The binder covered a patch of the heme-degrading monooxygenase HmoA from Actinomycetes where a helical stretch, rich in charged side chains, lies beside a loop and neighbouring strands.

The target sequence was: MTVFVTVAAKVKPGSGPGFEEAFAKVSATVKGTPGHVSDRLLRDGSDADRFVLLGTWESEEKFRAWEDAPVHREMTVPFREFWAGPVERTIYHLAVDGADAPGAGR

The starting binder, a 118-residue nanobody, was: EVQLVESGGGLVQPGGSLRLSCAASGYSISDYEVGWYRQAPGKGREFVAAIDSYGDTYYADSVKGRFTISRDNSKNTVYLQMNSLRAEDTAVYYCAAGRDGFLYFDYWGQGTQVTVSS

Structure prediction before any mutation:
């Protein structure tokens, strides 16, 4: 069952561009991991130092297998210098896809 | 059930030292990152230091060179040695534990007060 994983984070003041570069590097290394579908980095429209990392995985089992593996630490090292405080990680299960709603489009 | 209990806080003069302890129960810290955060009155929670399951350490710029984090897996305990304390170090200090590679913490302690004043 497809899951969406968010990591809400504040980075050190003024480090947003550097963090965006770090995300691109990490994203490139995560590609090909069993169960990984896609990821995106979202910048808060009101606070340039706040971001949401949004990942899509085939299942919670696949995501947790990656999150709990030693390689996860190695892949995510580029992020560590940027955190200004604790991040908030949440795993969401797809409840409804609006594109799949009954009677939606032909 | 996982619990984290901080101890070692107190009142100290500027330039003094304290050692905080974070004792964990209900799981082994050997597989987790443990961090220290602090919160002064009226301010947001601030990262202080972390040690991961590989023993690598990370420090906020404001404490680098003065604070040392360490772990003793046999006692399931993490320590924060705080030297050269300053008035701006006054805060409630929280221990937290979670997965390596993120500062996302599943478990938080209740906090221990550190007060630096003459």
């Amino acid at each position: 069952m497809t899951v969406f994983v968010t990591v809400a984070a504040k980075v050190k003041p003024g480090s947003g561009p550097g963090f965006e570069e770090a995300f691109a590097k990490v994203s490139a290394t995560v590609k090909g991991t069993p169960g990984h579908v896609s990821d995106r980095l979202l910048r808060d429209g009101s606070d340039a130092d706040r971001f949401v990392l949004l990942g899509t995985w085939e299942s919670e089992e696949k995501f947790r297998a990656w999150e709990d593996a030693p390689v996860h630490r190695e892949m995510t090292v580029p992020f560590r210098e940027f955190w200004a405080g604790p991040v908030e990680r949440t795993i969401y299960h797809l409840a409804v896809d609006g594109a799949d709603a009954p009677g939606a489009g032909r | 059930e996982v619990q984290l209990v901080e101890s070692g806080g107190g009142l100290v003069q500027p330039g003094g030292s304290l050692r905080l302890s974070c004792a964990a129960s209900g799981y082994s810290i050997s597989d987790y990152e443990v961090g220290w955060y602090r919160q002064a009155p009226g301010k947001g929670r601030e990262f202080v230091a972390a040690i991961d399951s590989y023993g690598d350490t990370y420090y906020a710029d404001s404490v680098k060179g003065r604070f040392t984090i360490s772990r003793d897996n046999s006692k399931n305990t993490v320590y924060l040695q705080m030297n050269s304390l300053r008035a701006e170090d006054t805060a409630v200090y929280y221990c937290a534990a979670g997965r390596d590679g993120f500062l996302y913490f599943d478990y938080w302690g209740q906090g221990t007060q550190v007060t630096v004043s003459s």

Numbering runs sequentially along each chain and follows no antibody scheme. Every structure and every shift in binding described here was computed, and none was confirmed by measurement. Each design was made from the best one so far, which I call the reference, and compared with it. The first reference was the starting nanobody, which could not be placed on the target with confidence.

The first design changed Y to H at position 104, in CDR3, and predicted binding stayed put. Neither ring gave a reliable pose, so there were no contacts to compare, and the change was not kept.

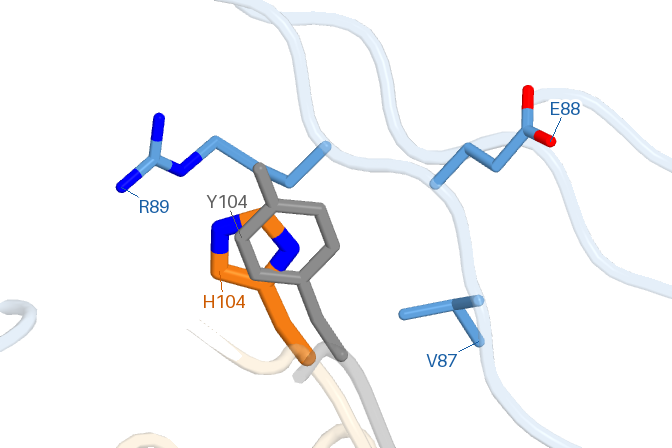
Y to H at position 104, with the old side chain in gray, the new one in orange and target residues V87, E88 and R89 in blue. Each close-up shows one of several predicted models, with close polar atoms joined by dashes; the text goes by what most predictions agree on, which may be fewer bonds.

When Y to L at position 58 was made in CDR2, modelled recognition of the target continued about unaltered. The placement was uncertain with either side chain, so this said little about what the position needed. The tyrosine stayed.

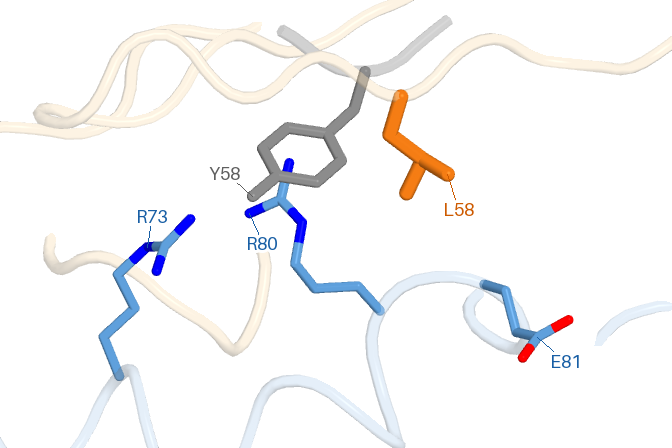
Y to L at position 58, with target residues R73, R80 and E81.

D to N at position 52 in CDR2 and R to E at position 99 in CDR3, placed together in the reference, shifted predicted binding unfavorably. One removed a negative charge and the other reversed a positive one. With no trustworthy pose and no separate tests, neither could be singled out, and both were dropped.

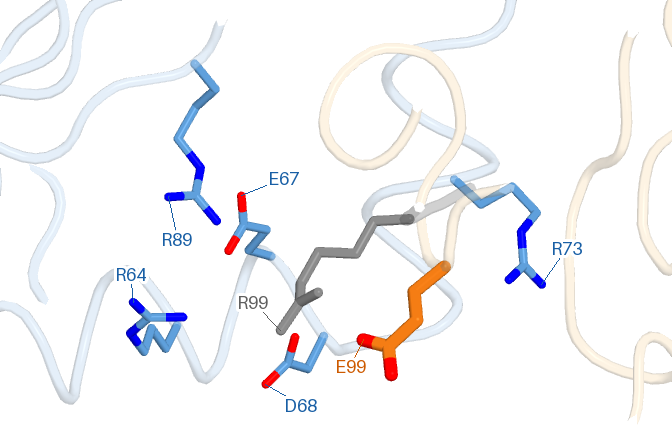
R to E at position 99, with target residues R64, E67, D68, R73 and R89.

With Y to R at position 54 in CDR2 and Y to D at position 104, computed binding went down. Both traded an aromatic ring for a charge, but the complex was too uncertain to show which mattered. The reference was unchanged.

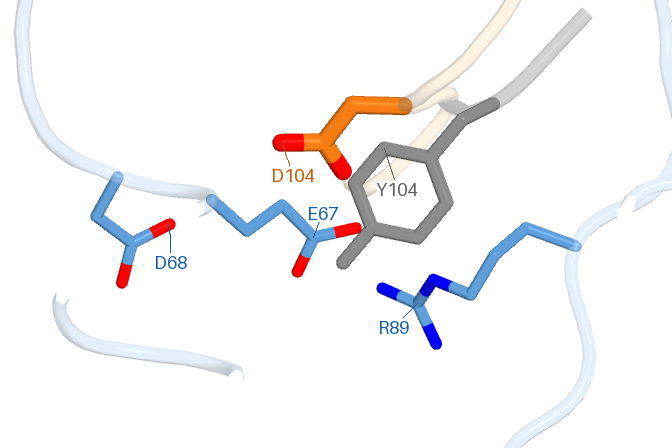
Y to D at position 104, with the old binder laid onto the new pose beside target residues E67, D68 and R89.

Once A to Q at position 50 in CDR2 and Y to L at position 104 were made, predicted recognition deteriorated. Again there were no dependable contacts to explain it, and the pair was discarded.

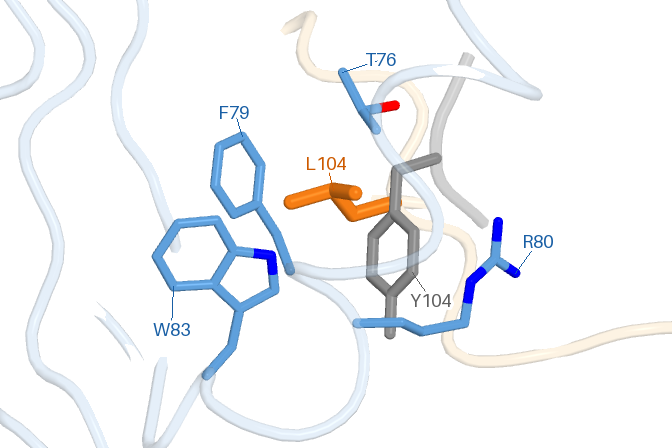
Y to L at position 104, with the old binder laid onto the new pose beside target residues T76, F79, R80 and W83.

D to G at position 100 and F to L at position 102, both in CDR3, shifted modelled binding favorably. The nanobody now had a credible pose, in which its G100 made a backbone hydrogen bond to target H72 and its L102 rested against target H72, T76 and W83. Glycine may have let the loop turn closer to the helix, and leucine may have fitted the surface better than a rigid ring, though their contributions could not be separated. This design became the reference.

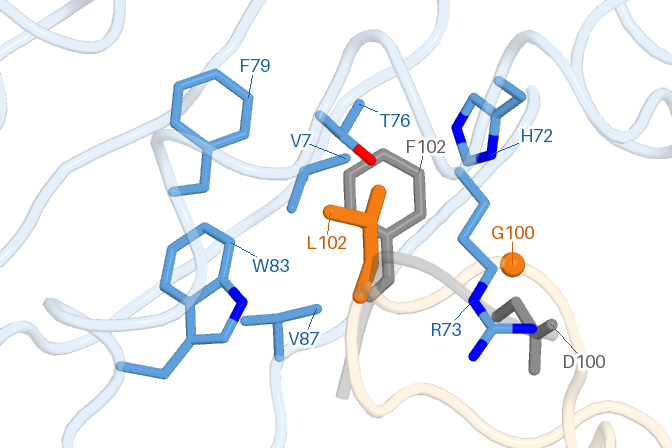
F to L at position 102 and D to G at position 100, with target residues including H72, T76, F79 and W83.

With V to M at position 34, in CDR1, predicted binding went up. Neither residue held a steady contact with the target, but binder D31 gained a backbone hydrogen bond to target R73. Position 34 usually points into the nanobody core, so methionine plausibly adjusted the loop from beneath. The change was carried forward.

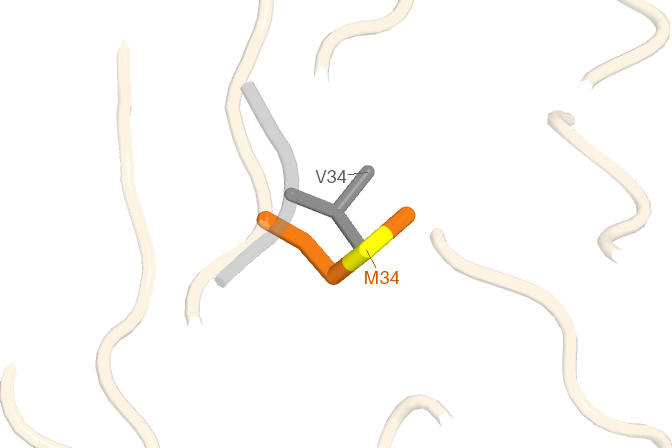
V to M at position 34, with no target residue near enough to be drawn.

When Y to E at position 54 was made, computed recognition deteriorated. The tyrosine had lain against target R80, and with glutamate the pose became unreliable. An acid near an arginine looks attractive, but this site apparently gained more from a broad ring against the arginine's side chain. The tyrosine was retained.

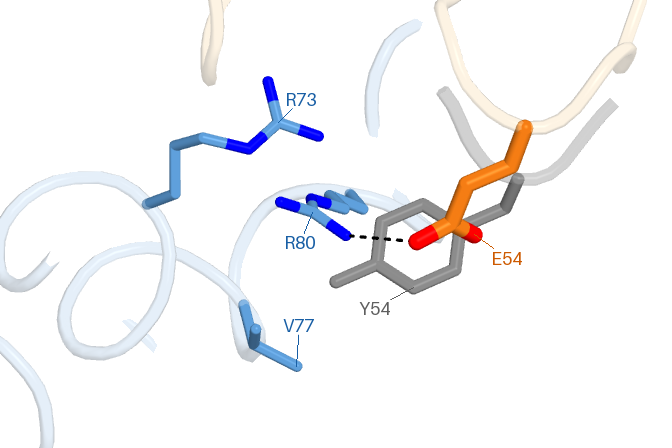
Y to E at position 54, with target residues R73, V77 and R80.

S to Y at position 53, in CDR2, left predicted binding about where it was. The serine's hydrogen bond to target R73 gave way to packing against the same residue, while binder L103 lost contact with target G85. It looked like an even trade, and the reference stood.

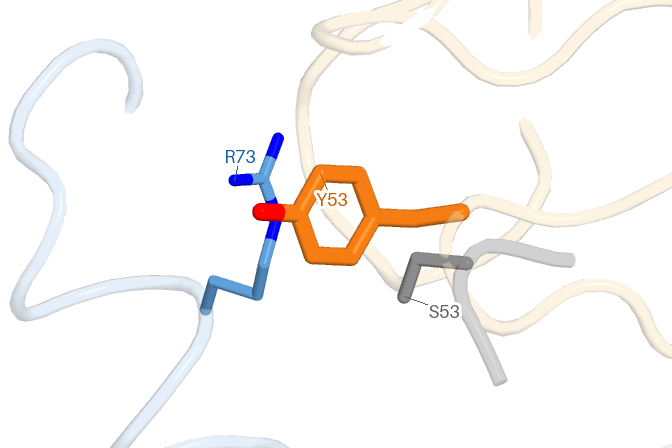
S to Y at position 53, with target residue R73.

With G to D at position 101, in CDR3, modelled binding went down. The glycine had only grazed target R73, T76 and W83, and the aspartate version could not be placed confidently. Perhaps there was no room for a charged side chain, or the loop needed glycine's flexibility. The change was dropped.

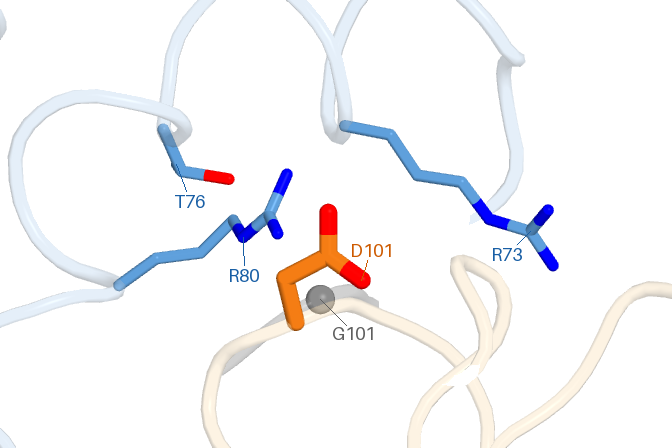
G to D at position 101, with target residues R73, T76 and R80.

After L to I at position 103 was made in CDR3, predicted recognition deteriorated. Isoleucine kept the main-chain hydrogen bond with target V87 and the packing against W83 and P86, but no longer met G85. Next door, binder L102 lost target T76 and F79. Branching closer to the backbone probably nudged that neighbour out of place, and leucine stayed.

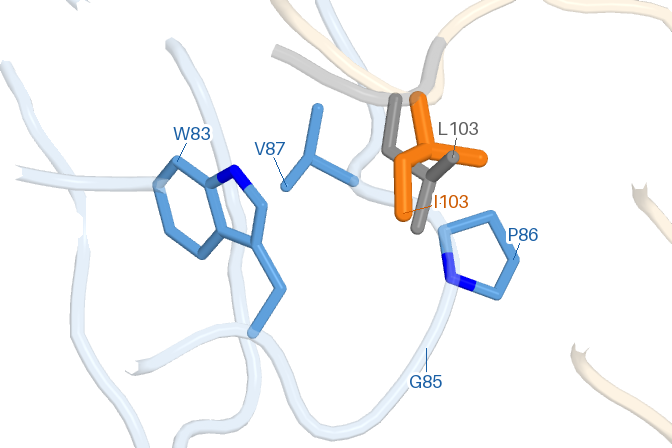
L to I at position 103, with target residues W83, G85, P86 and V87.

S to L at position 53, placed in the reference, left computed binding essentially unmoved. Like tyrosine, leucine leaned on target R73 in place of the serine's hydrogen bond, and this time binder L102 lost target F79. Packing again seemed an adequate substitute without being an advance, so it was not adopted.

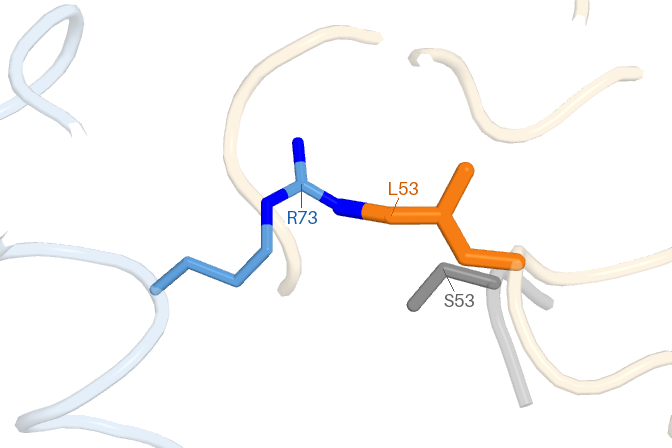
S to L at position 53, with target residue R73.

With Y to K at position 32, in CDR1, predicted binding went up sharply. The tyrosine had only brushed target R73, and the lysine had no steady contact at all. Elsewhere, binder Y54 gained packing against R73 and binder L102 reached target V7, while binder D31 lost its backbone hydrogen bond to R73. Removing the ring may have let the other loops settle more closely, although the contacts did not fully explain so large a gain. This design became the reference.

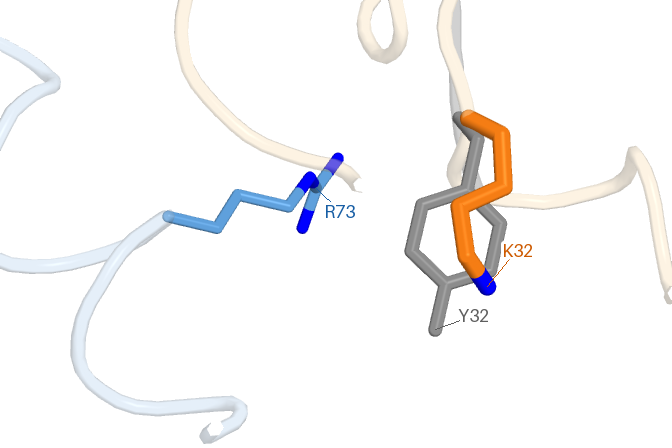
Y to K at position 32, with target residue R73.

When R to G at position 99 was made, modelled recognition deteriorated severely. The arginine had packed against target E67 and formed salt bridges with E67 and D68, despite the nearby positive charges of target R64 and R89. Glycine instead made a backbone hydrogen bond to target R73, which also engaged binder D31 and E33, while binder Y54 lost R73 and binder F105 lost target P86. The new bonds apparently could not replace the hold on the acidic patch, and arginine stayed.

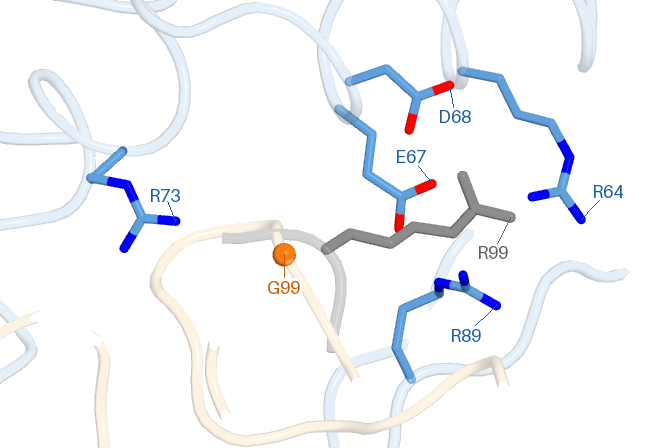
R to G at position 99, with target residues R64, E67, D68, R73 and R89.

D to W at position 52 and L to T at position 103 together shifted predicted binding very unfavorably. Where aspartate had scarcely reached target R80, tryptophan lay against R80 and W83, and binder Y58 gained contacts with target W83 and A84. Threonine kept target P86 and the main-chain bond with V87 but lost G85. Also gone were the links from binder Y54, D56 and G100 to target R73, R80 and H72, respectively. Those losses presumably outweighed the added packing, though neither change could be blamed alone. Both were rejected.

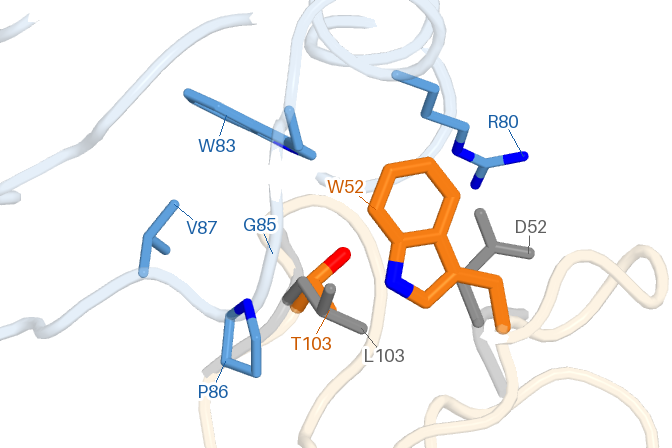
L to T at position 103 and D to W at position 52, with target residues R80, W83, G85, P86 and V87.

With Y to A at position 58, computed binding went down steeply. The ring had rested on target W83, and without it there was no reliable pose, suggesting that this contact helped seat the nanobody. Leucine had made little difference here earlier, but in a binder with no settled pose to lose. The tyrosine was kept.

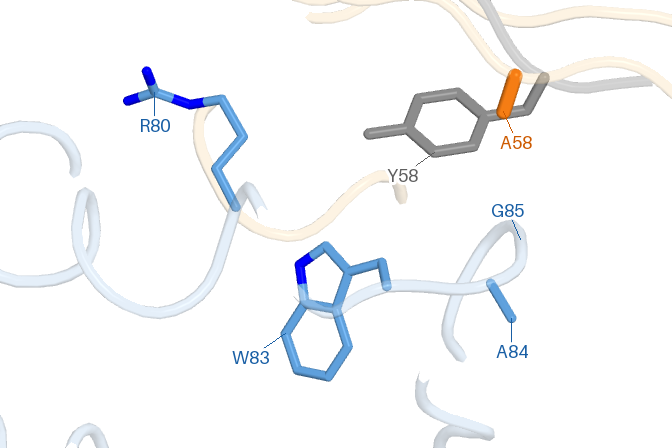
Y to A at position 58, with target residues R80, W83, A84 and G85.

Once Y to G at position 54 was made, predicted recognition deteriorated. The tyrosine had spanned target R73 and R80, whereas glycine hardly reached R80. Binder D52 picked up packing there, but the salt bridges from binder D56 to target R80 and from binder R99 to target E67 disappeared. As with glutamate, losing the ring seemed to be the cost, and the reference stood.

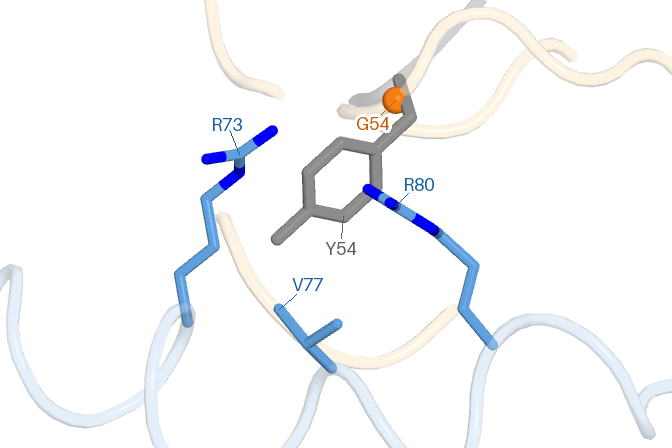
Y to G at position 54, with target residues R73, V77 and R80.

S to A at position 53, placed in the reference, shifted modelled binding unfavorably. Serine had held target R73 through backbone and side-chain hydrogen bonds as well as packing, while alanine made only glancing contact. Binder D31 gained bonds to R73, but binder G100 lost its bond to target H72. Alanine probably offered neither serine's hydroxyl nor the surface that tyrosine and leucine had supplied in an earlier reference. It was not kept.

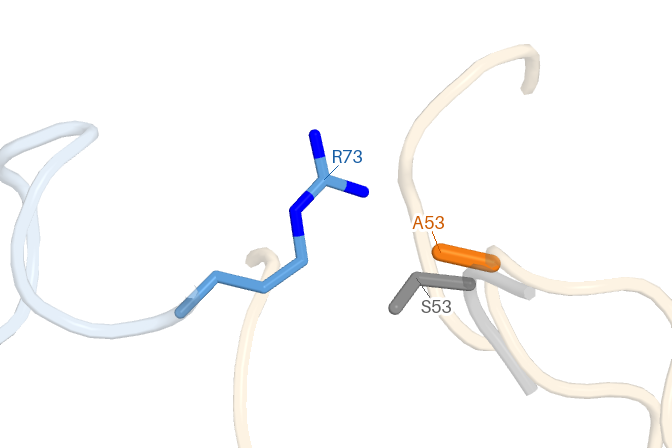
S to A at position 53, with target residue R73.

With G to L at position 100, predicted binding went far down. Leucine preserved the backbone hydrogen bond to target H72 and packed against target E67, but binder R99 lost both its packing and its salt bridge with E67. Target R73 also lost binder Y54 and paired with binder E33. The added bulk seemed to displace a charged partner from the acidic patch, and glycine stayed.

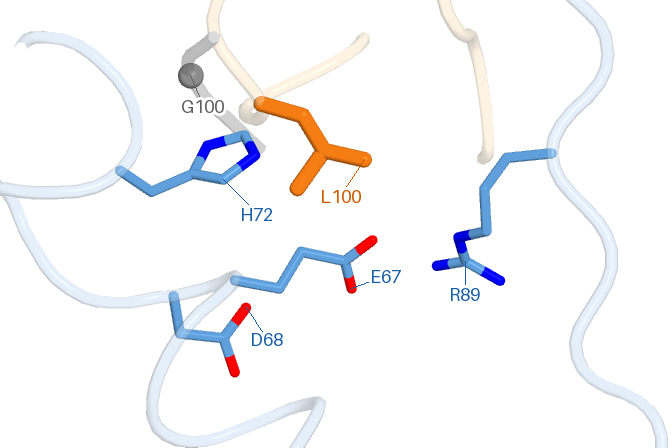
G to L at position 100, with target residues E67, D68, H72 and R89.

The best design overall combined Y to K at position 32, V to M at position 34, D to G at position 100 and F to L at position 102. It was predicted to bind far better than the start, with moderate confidence in the modelled interface.

Its sequence was: EVQLVESGGGLVQPGGSLRLSCAASGYSISDKEMGWYRQAPGKGREFVAAIDSYGDTYYADSVKGRFTISRDNSKNTVYLQMNSLRAEDTAVYYCAAGRGGLLYFDYWGQGTQVTVSS

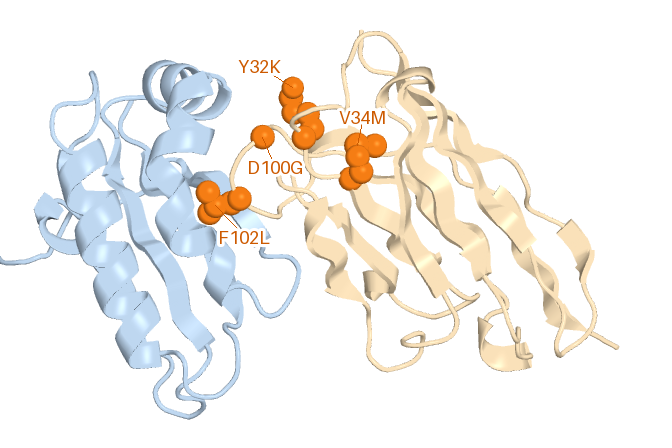
The whole final complex, with the target in pale blue, the binder in pale orange and the side chains that differ from the start as orange spheres.

Taken together, the predictions favored a CDR3 that served both the charged and the nonpolar parts of this surface. That meant arginine at 99 for target E67 and D68, glycines at 100 and 101, and leucine at 102 against target V7, T76, F79 and W83. Leucine at 103 lay along target G85 and P86 and paired its backbone with V87. In the final model, binder F47 and F105 also met target P86, binder Y104 met target E67, V87 and R89, and binder D106 formed a salt bridge with R89, though none of these was varied in a settled pose.

In CDR2, the predictions favored a side chain at 53 able to hydrogen bond to or pack against target R73, tyrosine at 54 across target R73 and R80, and tyrosine at 58 on target W83, with binder D56 pairing with R80. Lysine at 32 and methionine at 34 appeared to help indirectly. The changes to avoid, on this computed evidence, were stripping the rings from 54 or 58, shrinking 53 to alanine, removing the arginine at 99, adding bulk or an acid at 100 or 101, and branching close to the backbone at 103.